The target was DNA-directed RNA polymerase subunit Rpo7, from the TACK group.

Target sequence: MFYRYRVVDIVNIKPKMFREDLQEAAWRQLRDKYVGLPHKDLGYVIMISRPKVDTFGKIIAEDGSSNHKAEFYVYSFKPVKGEVLEGTVVEIQNFGVFIRIAGADALAHKSVLMDDVVDINRVEKMVIGRKSRRILRVGDVVRGRVVDVALPKKNSLMKIALYMKSPYLGKIEWIMDNIYGQKVEAGGEEK

Starting nanobody, numbered sequentially along the chain: QVQLQESGGGLVQPGGSLRLSCAASGFTFSKYFMSWVRQAPEKGLEWVSTIFPDGAVTQYKDSVKGRFTVSRDNAKNTLYLQMNSLKPEDAAQYYCAREPFDPDSDSSDGYDLRGQGTQVTVSS

Modelled complex:
């Protein structure tokens, strides 16, 4: 799930930064603090808005720095088990495929890509269903259900396991064929 | 030598529990995705579960989800499968399988190393 939070935080401006534009210095510090990092309450932060920074700072007696209040939006990604997510295939390995979702790569194991036994063609970097002849390639857009998730630890990325083996999951064109094929058959080709 | 050795199989009654172990040696165990796969008589190889290299994320076949738990102890180079509420359809030879790390691996079945397996039998 993607979320937007209104956040108020304090930025500390060191004396050596006083010649910089306050808004730019604050924005750089807040981006470094939040973007691409997990937060226990916010989730995985994708981006932030430019902050509204209070130009009236409070001087810190110990080092001469100033504290300024900043208000901004945080945009985050918080995957949960059972959620359906959409992403792009970025890598195909012998054990499964990696799918880019926001700033994270998820794994779908080869056995949950489709309701078929699959062959992985290492030369063509594609997955082929043996009976269905359905093909999955790098660059394809897919939908998957989150079956497990681990939030990032320091120096690590978010880890997500996806399940794609259902009529309403998998490659977008397969889903559309299932939906519109059924509608066409219900409308005129009932056997 | 590079090898995987399964243990912990046996005969159980329906609803019973077993814990399978897989000892890995001769390679850097913590580098690899690991899977449990199984084979019943006259059936093909069936995927059961996969676990990430650090053990933080797991994935299961639908029919075993909620009953089976895969885990690993990278300090002991050991993979585990806790099987609860066993059913007759779970009876099979269970294999510990190493997933390829390098995309240039030449494994034909998508697993580049498997053990001899351990038999799980569920009596009626």
């Amino acid at each position: 799930m993607f979320y937007r939070y209104r956040v108020v935080d304090i930025v500390n401006i060191k004396p050596k930064m006083f010649r910089e534009d306050l808004q730019e210095a604050a924005w750089r510090q807040l981006r470094d603090k939040y973007v691409g990092l997990p937060h226990k309450d916010l989730g995985y932060v994708i981006m932030i808005s430019r902050p509204k920074v209070d130009t009236f700072g409070k001087i810190i007696a110990e080092d001469g720095s100033s504290n300024h209040k900043a208000e901004f939006y945080v945009y985050s990604f918080k995957p949960v088990k059972g959620e359906v997510l959409e992403g792009t295939v970025v890598e195909i390995q012998n054990f499964g495929v990696f799918i880019r979702i926001a700033g994270a790569d998820a794994l779908a194991h080869k056995s949950v890509l489709m309701d078929d036994v699959v062959d992985i063609n290492r030369v063509e970097k594609m997955v082929i269903g043996r009976k269905s002849r359905r093909i999955l390639r790098v660059g394809d857009v897919v939908r998957g259900r989150v079956v497990d998730v681990a939030l990032p630890k320091k120096n690590s990325l978010m880890k997500i396991a996806l399940y794609m083996k259902s009529p309403y999951l998998g490659k977008i064109e397969w889903i559309m064929d299932n939906i519109y094929g059924q509608k066409v058959e219900a409308g005129g080709e009932e056997k | 030598q590079v090898q995987l050795q399964e243990s912990g199989g046996g005969l159980v009654q329906p609803g019973g529990s077993l814990r399978l172990s897989c000892a890995a040696s001769g390679f850097t165990f913590s580098k690899y995705f690991m899977s449990w796969v199984r084979q019943a008589p006259e059936k093909g190889l069936e995927w059961v579960s996969t676990i990430f290299p650090d053990g933080a994320v797991t994935q299961y076949k639908d029919s075993v989800k909620g009953r089976f738990t895969v885990s690993r102890d990278n300090a002991k180079n050991t993979l585990y499968l806790q099987m609860n509420s066993l059913k007759p359809e779970d009876a099979a030879q269970y294999y510990c399988a190493r997933e390829p790390f390098d995309p240039d691996s030449d494994s034909s079945d998508g697993y580049d190393l498997r053990g001899q397996g351990t038999q799980v039998t569920v009596s009626s």

Every structure and effect described here came from prediction, and binding was never measured.

## Mutant 1: positions 50 and 59

The first mutant combined T50→N and Q59→A in the binder's CDR2, and the modelled interaction got weaker. One position gained an amide while the other lost one. Neither this mutant nor the starting nanobody could be placed reliably on the target, so no contact explained the difference. The start remained the working design.

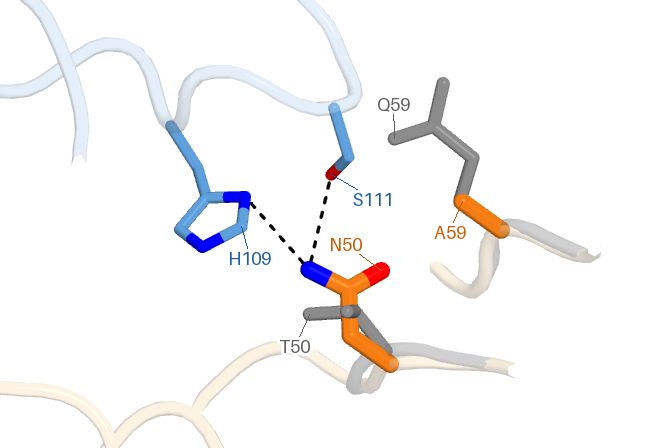
T50→N and Q59→A near target H109 and S111, with the old binder overlaid on the new pose, old side chains in gray, new ones in orange and target residues in blue. In every panel, a dashed line is a polar contact in that particular model; the text counts only contacts that most of the models share.

## Mutant 2: positions 52, 59 and 108

F52→S and Q59→Y in CDR2, together with S108→G in CDR3, were disfavored by the calculation. CDR2 gave up an aromatic ring at one position and acquired one at another, while CDR3 received a more flexible residue. The binding mode stayed uncertain.

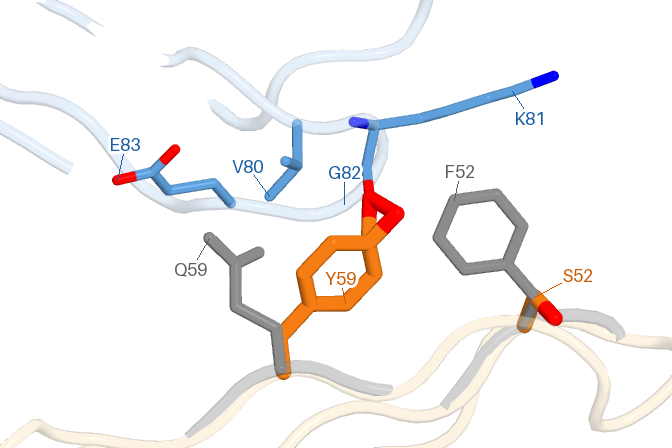
F52→S and Q59→Y near target V80, K81 and E83, with the old binder overlaid on the new pose.

## Mutant 3: positions 100 and 109

Two CDR3 substitutions, P100→T and D109→Y, were predicted to diminish binding. They removed proline's backbone constraint and exchanged a negative charge for a bulky ring. Without a trustworthy complex, neither could be tied to a contact.

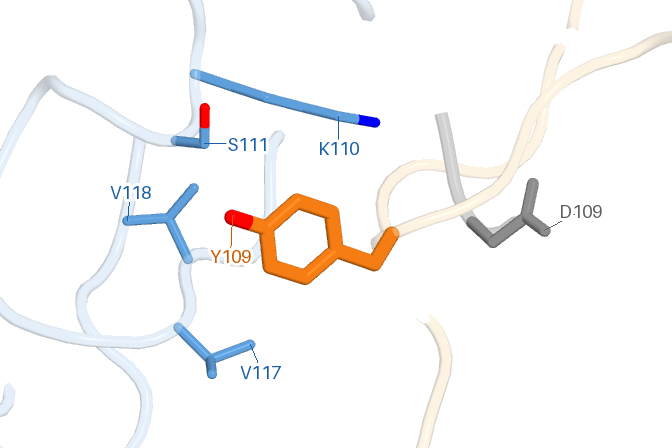
D109→Y beside target K110, S111, V117 and V118.

## Mutant 4: positions 52 and 106

With F52→A in CDR2 and D106→K in CDR3, the modelled interaction again got weaker. Removing a ring and reversing a charge left the nanobody's placement unresolved, and the cause of the decline was unclear.

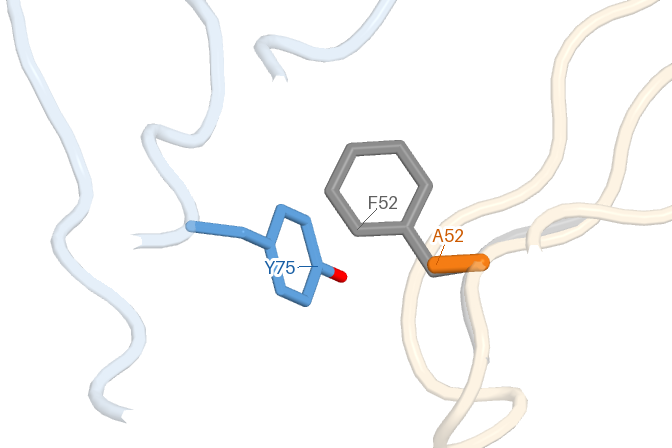
F52→A near target Y75, with the old binder superimposed on the new pose.

## Mutant 5: positions 102 and 103

D102→S and P103→S put adjacent serines into CDR3, and the calculation disfavored the pair. Small hydroxyl groups replaced an acid and a rigid ring, but no dependable binding geometry emerged.

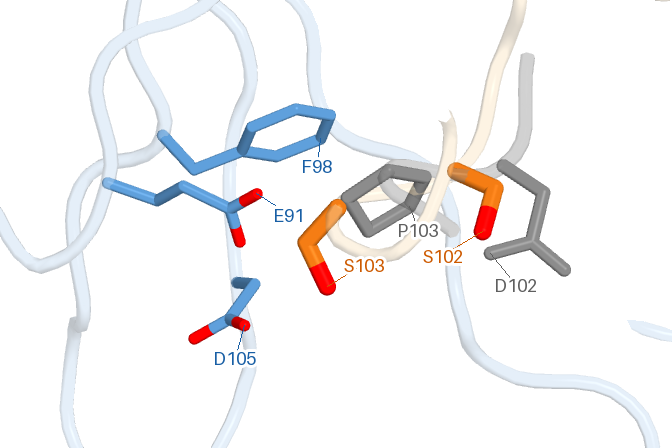
D102→S and P103→S near target E91, F98 and D105, with the old binder overlaid on the new pose.

## Mutant 6: positions 109 and 110

Further along CDR3, D109→Y and G110→L were predicted to diminish binding. Both added bulk, and leucine allows fewer backbone shapes than glycine. The loop may have accommodated them poorly, although the model was too uncertain to show this.

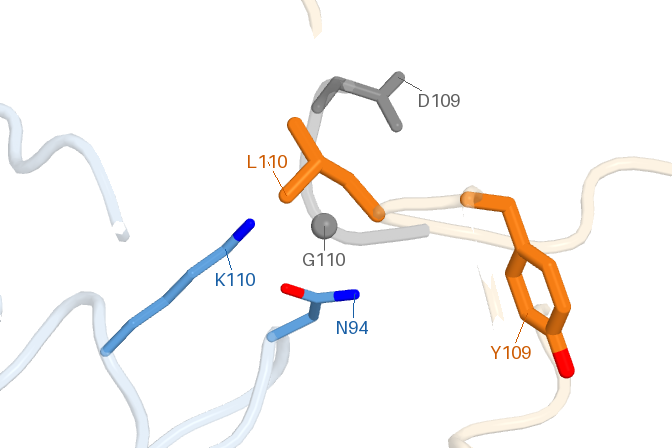
D109→Y and G110→L beside target N94 and K110.

## Mutant 7: positions 35 and 54

S35→R in CDR1 and D54→L in CDR2 made the modelled interaction weaker. Both moved the binder's net charge in the positive direction, and the second put a hydrophobic group in place of a polar one. There were still no reliable contacts to interpret.

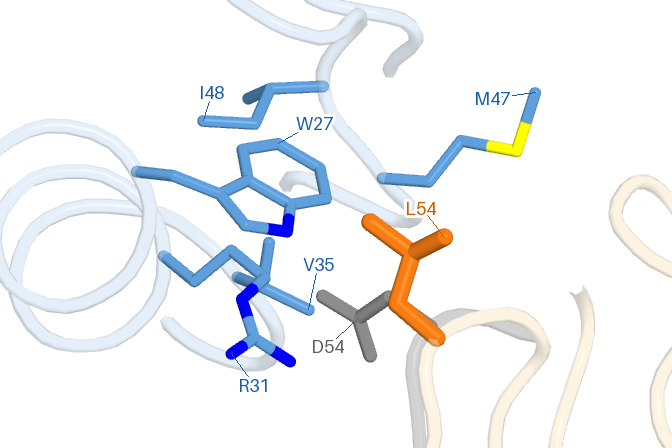
D54→L near target W27, R31, V35, M47 and I48, with the old binder superimposed on the new pose.

## Mutant 8: positions 103 and 104

The CDR3 pair P103→V and D104→S was disfavored by the calculation. As in mutant 5, a proline and a neighboring aspartate disappeared together, and the nanobody's position on Rpo7 remained in doubt.

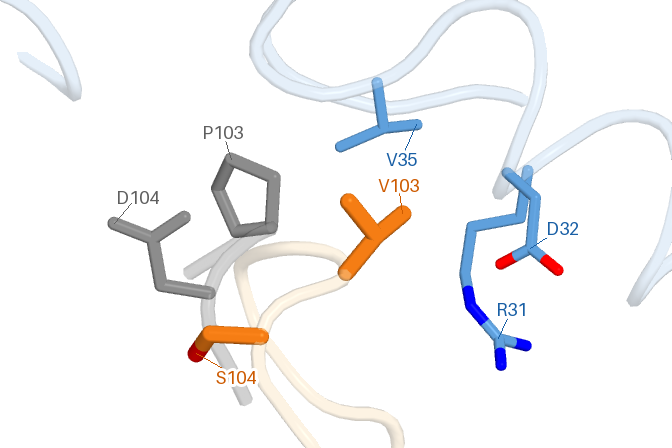
P103→V and D104→S near target R31, D32 and V35, with the old binder overlaid on the new pose.

## Mutant 9: positions 59 and 102

When Q59→Y in CDR2 was paired with D102→T in CDR3, the modelled interaction got weaker. The poorly defined complex offered no structural reason. The working design was still the unchanged starting nanobody.

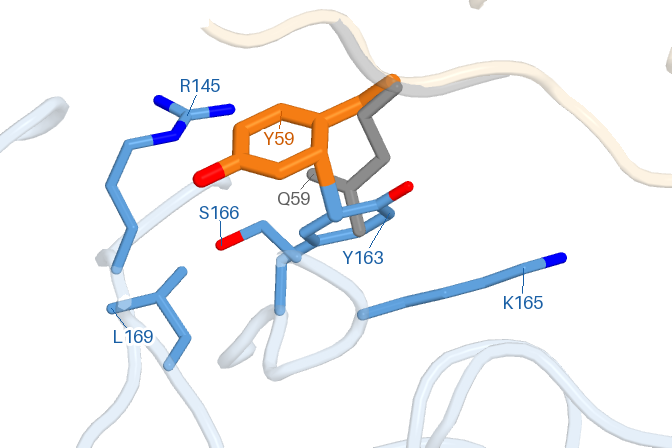
Q59→Y near target R145, Y163 and K165, with the old binder superimposed on the new pose.

## Mutant 10: positions 106 and 110

D106→S and G110→S, both in CDR3, were predicted to boost binding greatly. For the first time the complex was defined well enough to read, yet the new serines did little directly. Binder S106 had no consistent partner, and binder S110 only grazed target K110.

Clearer contacts lay in CDR2. Binder F52 rested against target L107 and K159, binder D54 formed a salt bridge with that lysine, and binder Q59 hydrogen-bonded to the target backbone. The serines may have acted indirectly, by removing an unfavorable charge or narrowing the loop's choice of shapes, but their effects could not be separated. Both were carried into the working design.

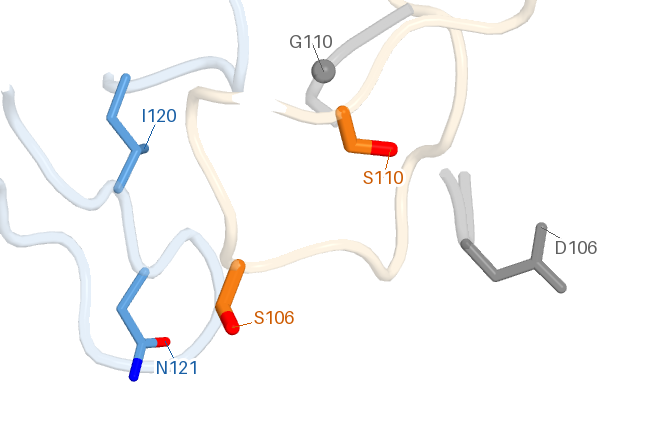
D106→S and G110→S with target I120 and N121, the old binder overlaid on the new pose.

## Mutant 11: positions 100 and 103

P100→N and P103→R in CDR3 made the modelled interaction much weaker. In the working design, binder P100 had brushed target Q93, N94 and F95, and binder P103 had just reached target R122. The mutant could no longer be placed reliably. Such light contacts hardly explained so large a loss, which suggested that the loop's shape had been disturbed or that a new side chain fitted poorly.

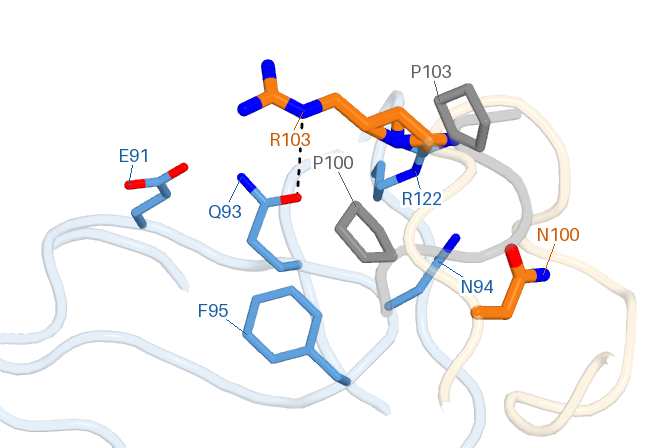
P100→N and P103→R beside target Q93, N94, F95 and R122.

## Mutant 12: positions 54 and 111

D54→Q in CDR2 and Y111→E in CDR3 were strongly disfavored by the calculation. Binder D54 had lain against target K159 and paired with its charge, whereas binder Y111 had only skimmed target H109. After the substitutions, the binding mode became uncertain.

Glutamine can hydrogen-bond but has no negative charge to offer a lysine, so loss of the salt bridge was a plausible cause. The new acid at binder position 111 could also have contributed.

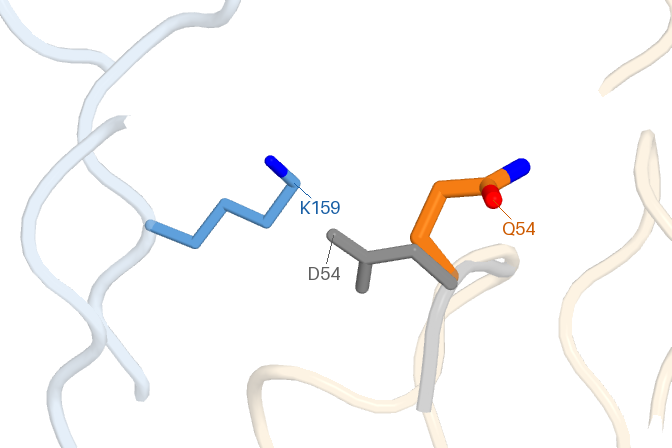
D54→Q beside target K159, with the mutant overlaid on the earlier design's pose.

## Mutant 13: positions 59 and 108

Q59→Y in CDR2 and S108→G in CDR3 were predicted to diminish binding sharply. Binder Q59 had hydrogen-bonded to the backbone of target H109 and L162 while nestling against target V147 and A161. Binder S108 had made only glancing contact with target I120. The mutant yielded no dependable complex.

A slender side chain ending in an amide can both donate and accept hydrogen bonds in a tight space, and a tyrosine ring probably could not reproduce that geometry. Added flexibility from the glycine remained another possible cause.

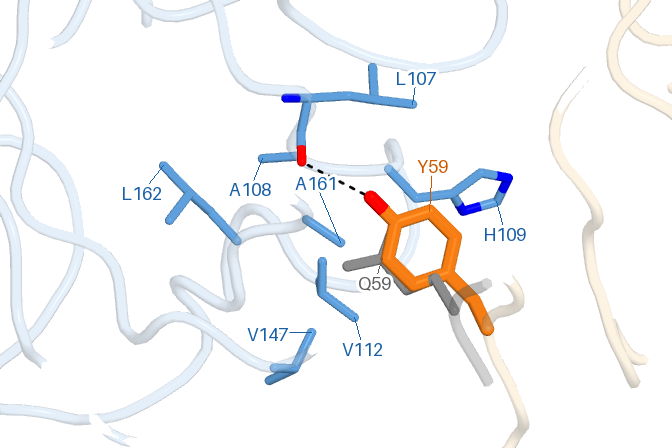
Q59→Y among target H109, V147, A161 and L162.

## Mutant 14: positions 52 and 106

With F52→H in CDR2 and S106→L in CDR3, the modelled interaction got far weaker, and the pose became unreliable. Binder F52 had leaned on target L107 and K159, whose hydrocarbon portions suit a nonpolar ring. Histidine, smaller and more polar, may have covered them less well. Binder S106 had no regular contact to lose, but a leucine there could have crowded the loop.

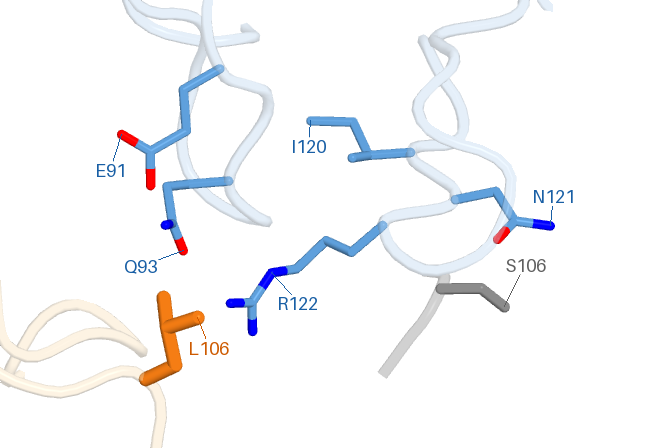
S106→L near target Q93, I120, N121 and R122, with the mutant overlaid on the earlier design's pose.

## Mutant 15: positions 52 and 59

F52→D and Q59→Y, both in CDR2, were heavily disfavored by the calculation. The pair removed the ring that had covered target L107 and K159 and the amide that had bonded to the target backbone, and no clear binding mode remained. Aspartate might in principle have paired with the lysine, but burying a charge beside leucine is usually costly. Either substitution could have been responsible, and mutant 10 stayed the working design.

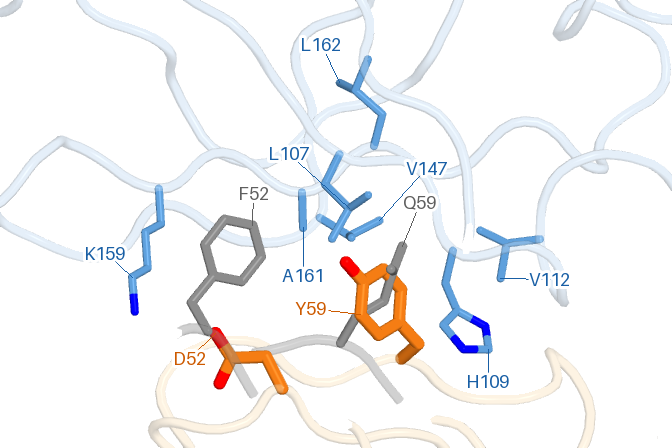
F52→D and Q59→Y among target L107, H109, V147, K159, A161 and L162.

## Mutant 16: positions 56 and 111

A56→M in CDR2 and Y111→Q in CDR3 made the modelled interaction stronger. Binder A56 had scarcely reached target D148 and A150, whereas the longer methionine settled against A150. At binder position 111, the faint contact with target H109 vanished, and glutamine found no lasting partner.

Better nonpolar packing by methionine was the simplest reading, although it was not tested alone. The result also suggested that the tyrosine was dispensable in this setting. Both substitutions entered the working design.

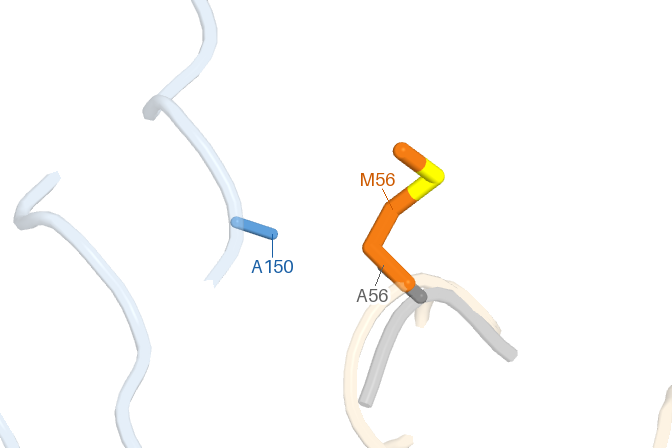
A56→M beside target A150.

## Mutant 17: positions 101, 103 and 111

F101→K, P103→G and the reversion Q111→Y, all in CDR3, were predicted to boost binding. Binder F101 had lain across target E91, Q93, F95 and F98. The lysine gave up that packing and hydrogen-bonded through its backbone to target R122. Binder P103 had by then no persistent contact, but the glycine backbone bonded to target N94 and R122. Where glutamine had lacked a partner, the restored binder Y111 rested on target K110.

Contacts shifted elsewhere too. Target H109 lost its hydrogen bonds with binder W47 and Q59 and gained new ones with binder T50 and E99, the threonine also packing against it. Binder F33 lost contact with target F98.

Glycine has a backbone NH and a conformational freedom that proline lacks, which may have let CDR3 lie more closely along the target. No single substitution could be credited, however, and all three were kept.

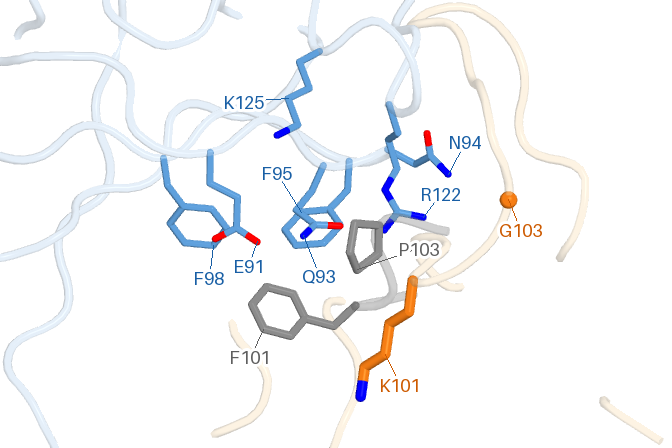
F101→K and P103→G among target E91, Q93, N94, F95, F98 and R122.

## What the predictions favored

Mutant 17 was the best design overall, with a confidently modelled interface and much stronger predicted binding than the start. It carried A56→M, F101→K, P103→G, D106→S and G110→S.

Its sequence: QVQLQESGGGLVQPGGSLRLSCAASGFTFSKYFMSWVRQAPEKGLEWVSTIFPDGMVTQYKDSVKGRFTVSRDNAKNTLYLQMNSLKPEDAAQYYCAREPKDGDSSSSDSYDLRGQGTQVTVSS

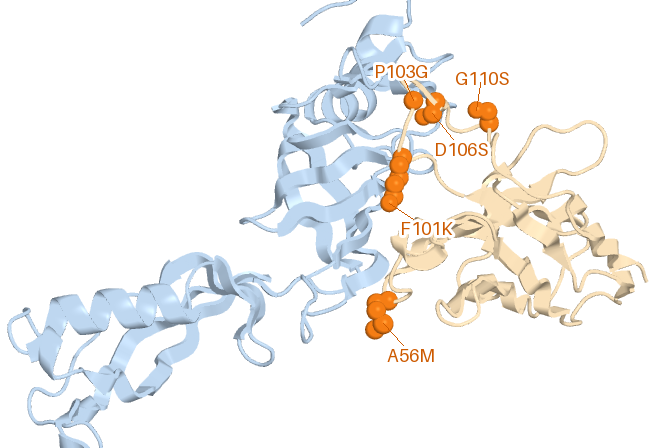
The whole final complex, with the target pale blue, the binder pale orange and the side chains that differ from the start as orange spheres.

Against the target's strands, the predictions favored a CDR2 with a nonpolar ring at 52 for target L107 and K159, an acid at 54 for that lysine, and a slim amide at 59 for the backbone of target L162. Binder V57 added packing, and binder T58 hydrogen-bonded to target D148. Methionine at 56 belonged to a favored pair, though its packing was not evident in the final complex. Nearby, binder F33 covered target F95 and L107, binder W47 and T50 met target H109, and binder D62 bonded to target Y163.

In CDR3, the favored design relied heavily on backbone hydrogen bonds, with binder residues 101–104 engaging target N94 and R122, and serines 106–108 engaging target I120, K110 and V118. Small residues at 103, 106 and 110 appeared to suit this loop. Acids flanked the stretch, binder E99 pairing with target K110 and binder D109 with target R130.

The calculation disfavored every mutant that replaced binder F52, D54, Q59 or P100, as well as those with lysine or leucine at 106 or leucine at 110. Those substitutions always came with others, so they stood as changes to avoid provisionally, with their individual costs unknown.